Engineer: What surface does this nanobody cover on its target, a pyrin domain-containing protein?

Target: MGTTLKACLLSILEDLIEEELVKFKFQLTNIDLAEGYNHVPRGTLQQANAVKLADLLIQYYGEEYSNTVTQQVLKAINQRSLAEKLCHRSLGHLHHISEFQFQSW

Starting nanobody: QVQLVESGGGVVQPGRSLRLSCAASGSISSITHIGWYRQAPGKQRELVASIRLSLDDTNYADSVKGRFTISRDNSKNTMYLQMNSLKPEDTAVYYCYAAMRREDRSSLDNHKYYWGQGTQVTVSS

Backbone model:
């Protein structure tokens, strides 16, 4: 279960292109967090690939709240379809974003 | 290897329209994003419009929303940028791009980008 949630986060983060990932990291340092949580330091984020970023989200926010934080950030960077598809659909039955079919252009 | 070829640029008067095309060939099955960037002289390259192929989800720069429309024809591996109500500020070289997921998960960048050669759009009276 925990590994599956991390895999969902990773699938989302790996799908972000450079411009989206830059915006994601910026917003992650700027969104409002629930009491008791701290932002990931900017220097730590600059060096994070998608795997490390998934680890950091879970490390800082835990499995449940990291899902909420990820959705908040995705919405803040205008990736609402991606936010809706990944984490909302995983609550009862986990689904990877990699299940999406890529067709010819 | 992905090859991209743009066409449709030109010189037009303000208020007119142009349609850019970008045809793709090569190993395209791993492409996740396609779209257009532009670069005006002395300015940084900026994203104009993009499609996330998995969700068929489009995104536009604020400066072009409501005037530009990105679309694609999957049977021809071609995407289009319909540019309406053109303004002198739209003058730039327009580049199509395709982003392909890297095989190596350890890379800092998740995607390799392929770029077209660019097509000039000039909006002047």
């Amino acid at each position: 279960m925990g590994t599956t949630l991390k895999a969902c986060l990773l699938s989302i983060l790996e799908d972000l292109i450079e411009e989206e990932l830059v915006k994601f990291k910026f917003q992650l340092t700027n969104i409002d967090l629930a009491e008791g949580y701290n932002h990931v330091p900017r220097g730590t984020l600059q060096q994070a690939n998608a795997v490390k970023l998934a680890d950091l989200l879970i490390q800082y926010y835990g499995e449940e709240y990291s899902n909420t934080v990820t959705q908040q950030v995705l919405k803040a960077i205008n990736q609402r379809s991606l936010a809706e598809k990944l984490c909302h659909r995983s609550l009862g039955h986990l689904h990877h974003i990699s299940e999406f079919q890529f067709q010819s252009w | 290897q992905v090859q991209l070829v743009e066409s449709g640029g030109g010189v037009v008067q303000p208020g007119r329209s142009l349609r850019l095309s970008c045809a793709a060939s090569g190993s395209i099955s791993s492409i996740t994003h396609i779209g257009w960037y532009r670069q005006a002289p002395g300015k940084q390259r900026e994203l104009v419009a993009s499609i996330r192929l998995s969700l068929d989800d489009t995104n536009y720069a604020d400066s072009v929303k409501g005037r530009f429309t990105i679309s694609r024809d999957n049977s021809k591996n071609t995407m289009y940028l319909q540019m309406n109500s053109l303004k002198p500020e739209d003058t730039a070289v327009y580049y199509c791009y395709a982003a392909m997921r890297r095989e190596d998960r350890s890379s800092l960048d998740n995607h390799k980008y392929y770029w077209g050669q660019g097509t000039q759009v000039t909006v002047s009276s």

Analyst: It covers several helices and connecting loops, where acidic side chains lie among hydrophobic ones. All structures and binding effects here are predicted, not measured. Numbering is sequential along each chain, not by antibody convention.

Engineer: Each step is compared with the parent, the best design so far. Which way, if any, does D56N+R105Y move binding?

Analyst: Upward, in the prediction, so both substitutions are kept. In CDR3, R105 forms a salt bridge with target E14. Tyrosine instead hydrogen-bonds to E14, rests against target L10 and V51, and bonds through its backbone to target N49. Covering hydrophobic surface may help, though CDR2 position 56, without a lasting contact, changes too.

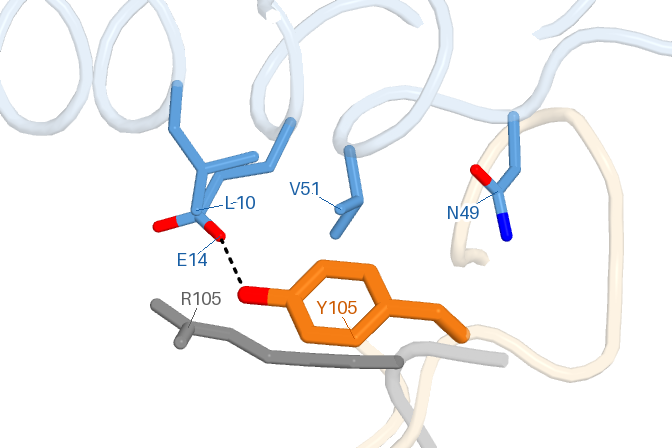
R105Y beside target L10, E14, N49 and V51, with the old side chain gray, the new orange and target residues blue. Dashes in these pictures mark polar contacts in a single prediction; the description keeps to bonds found in a majority of the models.

Engineer: Is the D57S variant a stronger binder?

Analyst: No, it is predicted to be weaker, so the parent stays. D57 in CDR2 hydrogen-bonds to target S81, which serine only grazes, probably because it is shorter.

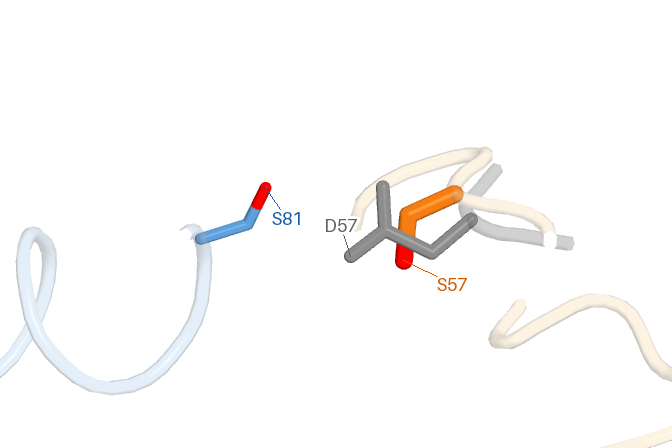
D57S beside target S81.

Engineer: Does L108Y reduce the binder's hold?

Analyst: Yes, the modelled hold is reduced. CDR3's L108 lies against target Q47 and N49. Tyrosine keeps only Q47, and binder D109 loses its hydrogen bond to the target's E18 backbone. The ring may fit poorly.

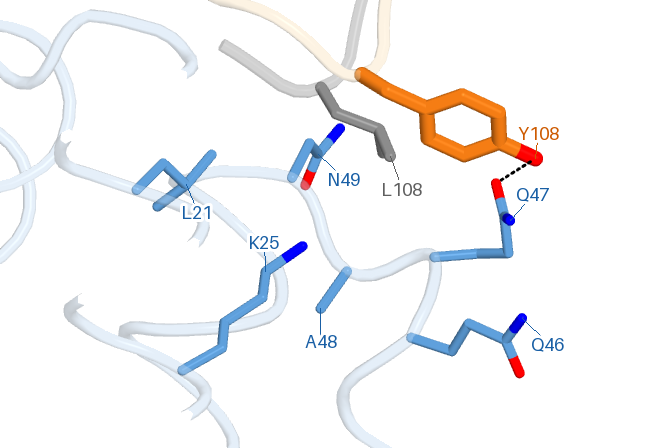
L108Y near target Q47, A48 and N49.

Engineer: Is L55N deleterious to binding?

Analyst: Yes, it is computed to be deleterious. L55 in CDR2 meets target S81 and L82, but polar asparagine gives up the hydrophobic L82 contact. The binder also shifts, losing some packing on target W105.

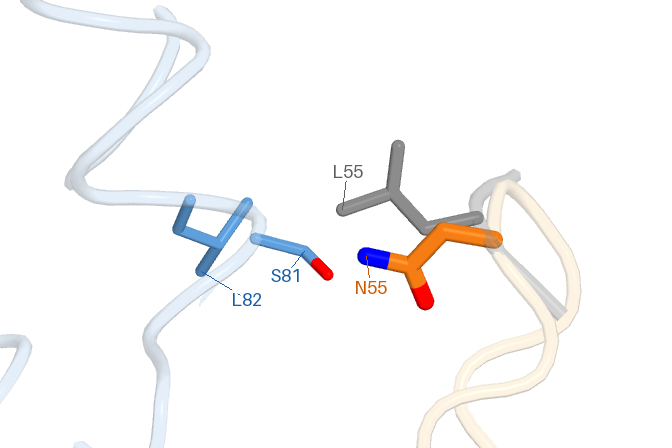
L55N beside target S81 and L82.

Engineer: Tell me whether H111R binds better or worse than the parent.

Analyst: Far worse, by prediction. H111 in CDR3 sits against target D15 and I17 and hydrogen-bonds to the L16 backbone. Arginine yields no reliable placement, so a poor fit for its longer chain is only a guess.

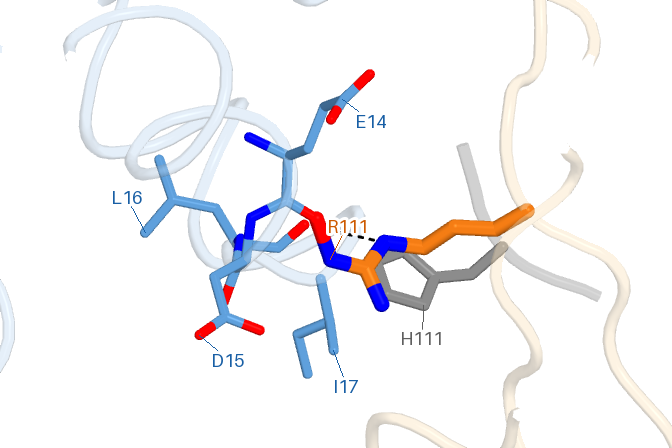
H111R with target E14, D15, L16 and I17.

Engineer: In what direction does L55F+L108I move binding?

Analyst: Predicted binding stays about level, and neither substitution is kept. Phenylalanine retains target S81 and L82 and adds K85, while isoleucine retains target Q47 but loses N49. A gain and a loss may cancel.

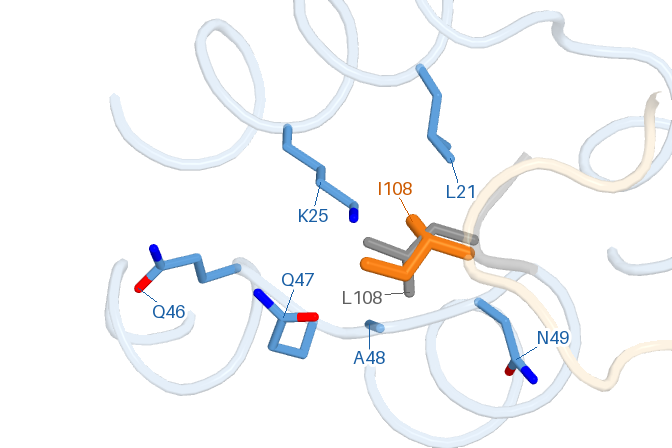
L108I near target Q47, A48 and N49.

Engineer: Does I34E+S107I make a stronger binder?

Analyst: No, a weaker one is expected. CDR1's I34 packs against target W105; glutamate loses that contact and the binder shifts. CDR3 position 107 only brushes target N49 either way. A charge may be unwelcome at this hydrophobic site, but the two effects are not separated.

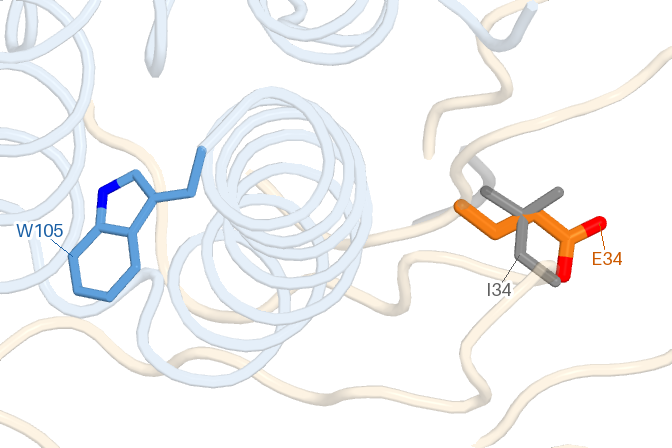
I34E beside target W105.

Engineer: Does S29G+N110L loosen the hold?

Analyst: Yes, the predicted hold is greatly reduced. CDR1 position 29 stays marginal. In CDR3, N110 skims target E14 and A50, whereas leucine packs against E14, and binder Y105 loses target L10. Leucine may unsettle the loop, though glycine's flexibility could also matter.

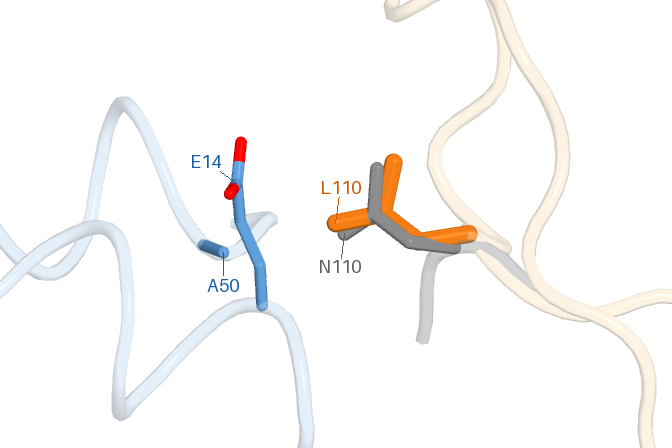
N110L beside target E14 and A50.

Engineer: Is R52N+D57S deleterious?

Analyst: Yes, according to the prediction. CDR2's R52 forms salt bridges with target D15 and E20, hydrogen-bonds to Q79 and the D15 backbone, and touches L82. Short, neutral asparagine manages only a hydrogen bond to D15. D57S again loses its bond to target S81 and already hurts alone, so R52N's share is unclear.

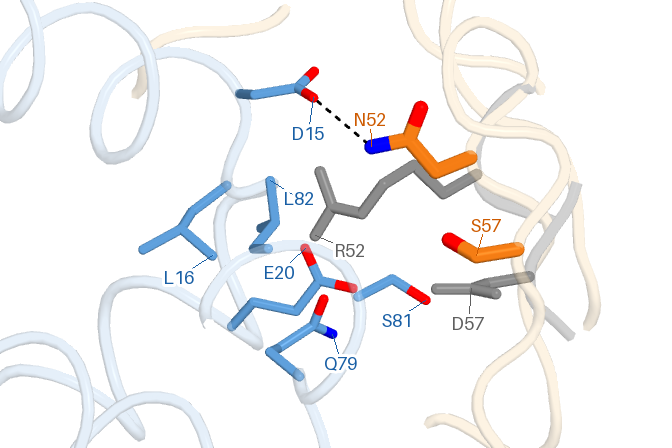
R52N+D57S near target D15, E20, Q79, S81 and L82.

Engineer: Does L108F leave binding better or worse?

Analyst: Worse, as modelled. Phenylalanine keeps target Q47 and loses N49, just as tyrosine does. That points to the ring's shape more than to tyrosine's hydroxyl.

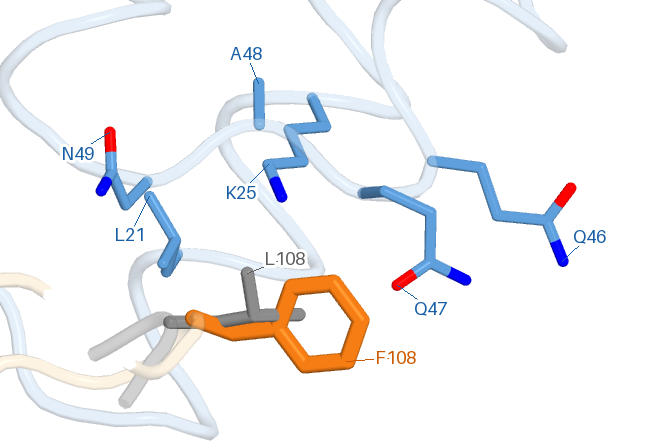
L108F near target Q47, A48 and N49.

Engineer: Which way does Y97D+Y113R move binding?

Analyst: Upward, by prediction, and this CDR3 pair joins the parent. Y113's hydrogen bond to the target's E18 backbone gives way to an arginine salt bridge with target E19, plausibly suiting this acidic stretch. Y97 only grazes target I17, and aspartate has no lasting contact. Binder N110 also gains a hydrogen bond to the target's L13 backbone.

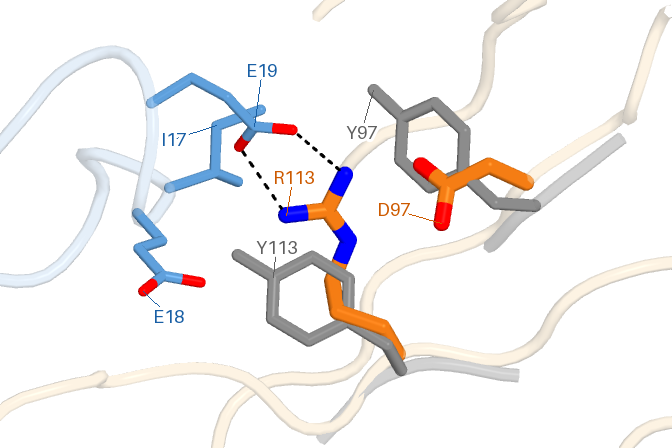
Y97D+Y113R with target I17, E18 and E19.

Engineer: Is the D109W variant stronger?

Analyst: Yes, it is predicted to be stronger and becomes the parent. CDR3's D109 puts a negative charge beside target E18. Tryptophan removes it and spreads across target E18, L21 and V22, while binder R113 gains a salt bridge to E18. Less repulsion and more packing probably outweigh the losses, which include binder H111's bond to target L16.

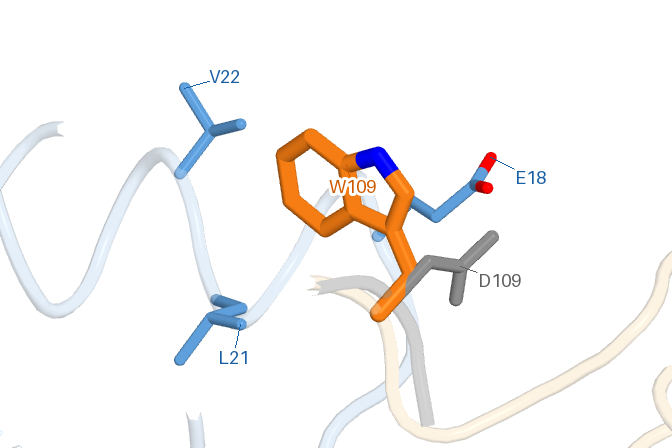
D109W beside target E18, L21 and V22.

Engineer: Does L53I+N110L reduce the hold?

Analyst: Yes, the computed hold falls sharply. CDR2 position 53 has no stable contact either way. N110 now hydrogen-bonds to the target backbone at L13 and L16, which leucine's side chain cannot do, and binder Y105 loses its L10 packing and E14 bond on the target. Both pairs containing N110L fare badly, implicating it without isolating it.

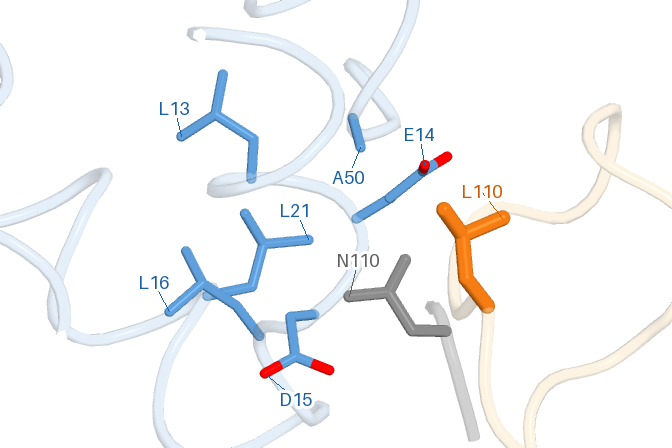
N110L near target L13, E14 and L16.

Engineer: Is W109S deleterious?

Analyst: Yes, it is expected to be. Serine loses the packing on target E18, L21 and V22, and binder R113 loses its E18 salt bridge. Since serine is also uncharged, tryptophan apparently offers more than relief from repulsion.

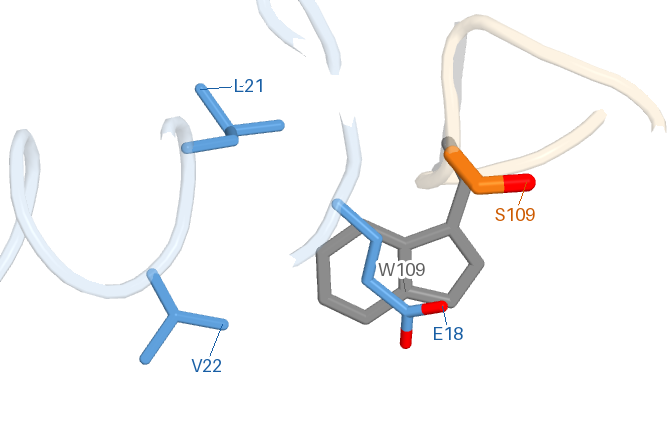
W109S beside target E18, L21 and V22.

Engineer: Tell me whether S29G+R52I binds better or worse.

Analyst: Far worse, in the prediction. Isoleucine keeps target L82 but forfeits arginine's polar links to target D15, E20 and Q79. That seems the likely cause, although S29G, with no lasting contact here, appears in an earlier large drop too.

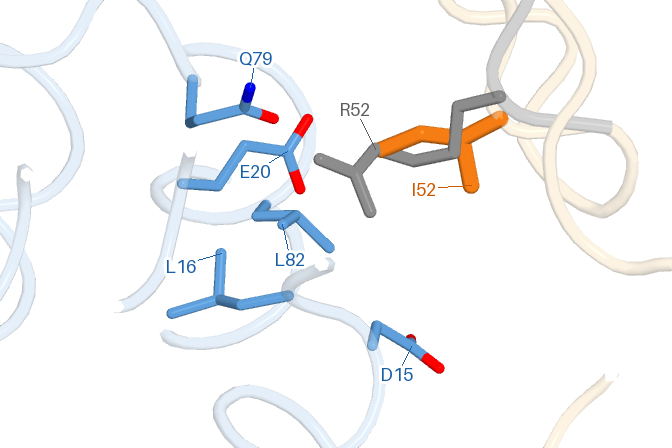
R52I near target D15, E20, Q79 and L82.

Engineer: In what direction does Y105R+W109D move binding?

Analyst: Downward, as modelled. Arginine regains its salt bridge with target E14 but leaves L10 and V51. Aspartate abandons target L21 and V22 and again sets a like charge beside E18. Undoing D109W could explain the drop by itself.

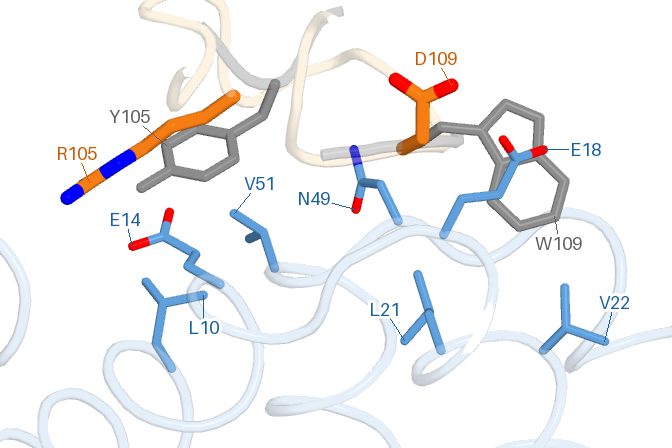
Y105R+W109D near target L10, E14, E18, L21, V22 and V51.

Engineer: Is the I31Y+S107I variant stronger?

Analyst: No, it is predicted to be much weaker. CDR1 position 31 has no stable contact, and binder position 107 still just brushes target N49, so their contacts don't explain it. Elsewhere, binder Y105 loses target L10, and binder R113 its bridge to target E18.

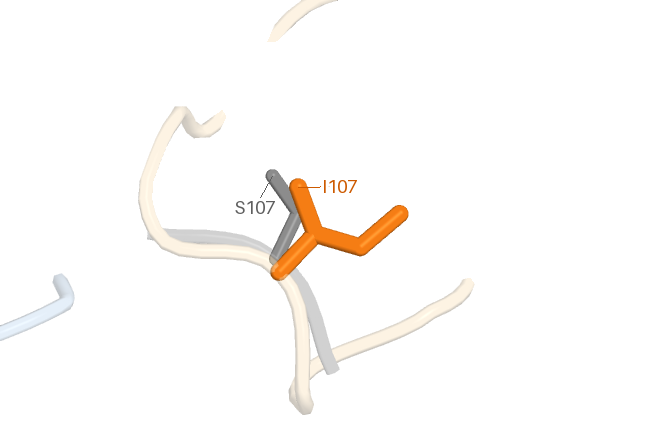
S107I, with no target residue near enough to draw.

Engineer: Does R101H+L108F weaken the hold?

Analyst: Yes, the modelled hold is far weaker. CDR3's R101 forms salt bridges with target E14 and D15 and bonds to the E14 backbone. Histidine, shorter and mostly neutral, merely rests against E14. Phenylalanine trades target A48 for Q46 while keeping Q47. L108F hurts alone on an earlier parent, so both may contribute.

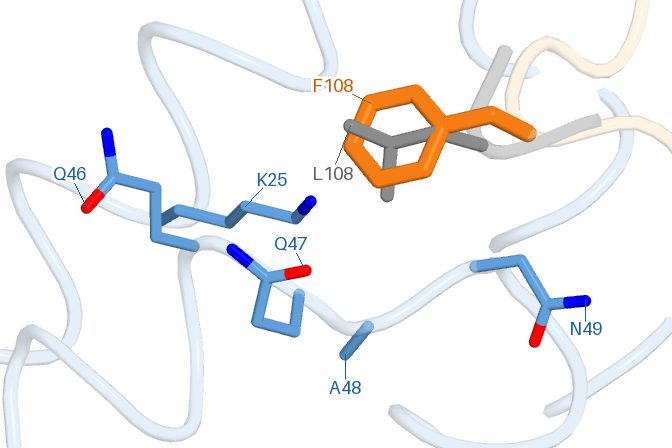
L108F near target Q46, Q47 and A48.

Engineer: Is D97Y deleterious?

Analyst: Yes, predicted binding drops, so aspartate stays. It has no steady target contact and tyrosine only skims target I17, leaving the preference unexplained. It does suggest that Y97D contributes to the earlier paired gain.

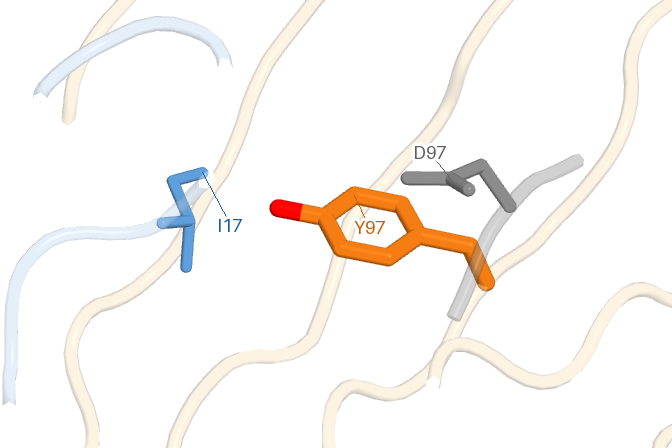
D97Y beside target I17.

Engineer: Which design is best overall?

Analyst: The one carrying D56N+Y97D+R105Y+D109W+Y113R. It is predicted to bind far better than the start, with a confidently modelled interface.

Final nanobody: QVQLVESGGGVVQPGRSLRLSCAASGSISSITHIGWYRQAPGKQRELVASIRLSLNDTNYADSVKGRFTISRDNSKNTMYLQMNSLKPEDTAVYYCDAAMRREDYSSLWNHKRYWGQGTQVTVSS

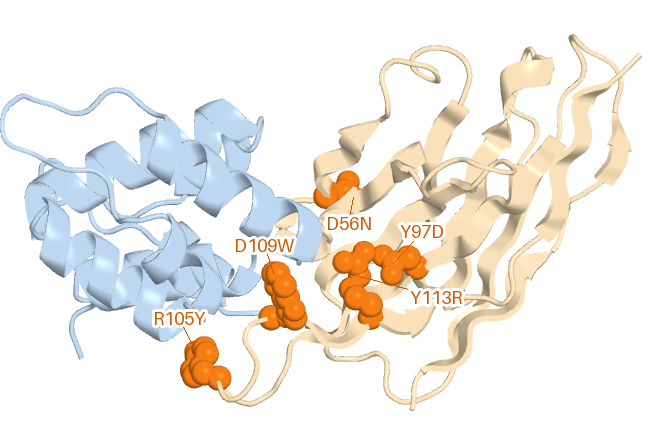
The final complex, with the target pale blue, the binder pale orange and side chains differing from the start as orange spheres.

Engineer: What does this target want from a binder?

Analyst: The predictions favor arginines facing its acids: binder R52 at target D15 and E20, binder R101 at target E14 and D15, and binder R113 at target E18 and E19. Around them they favor hydrophobic cover, most clearly binder W109 over target E18, L21 and V22, and binder L55 on target L82. Binder Y105 on target L10 and V51 fits that pattern, though it never changes alone.

They also favor keeping the binder's N110 for bonds to the target backbone, H111 against target D15 and I17, leucine at 108, and aspartates at 57 and 97. They argue against aromatic rings at 108, an acidic or small side chain at 109, and asparagine at 55. Even on this acidic surface, positive charge needs the right place, as arginine at 111 is strongly disfavored.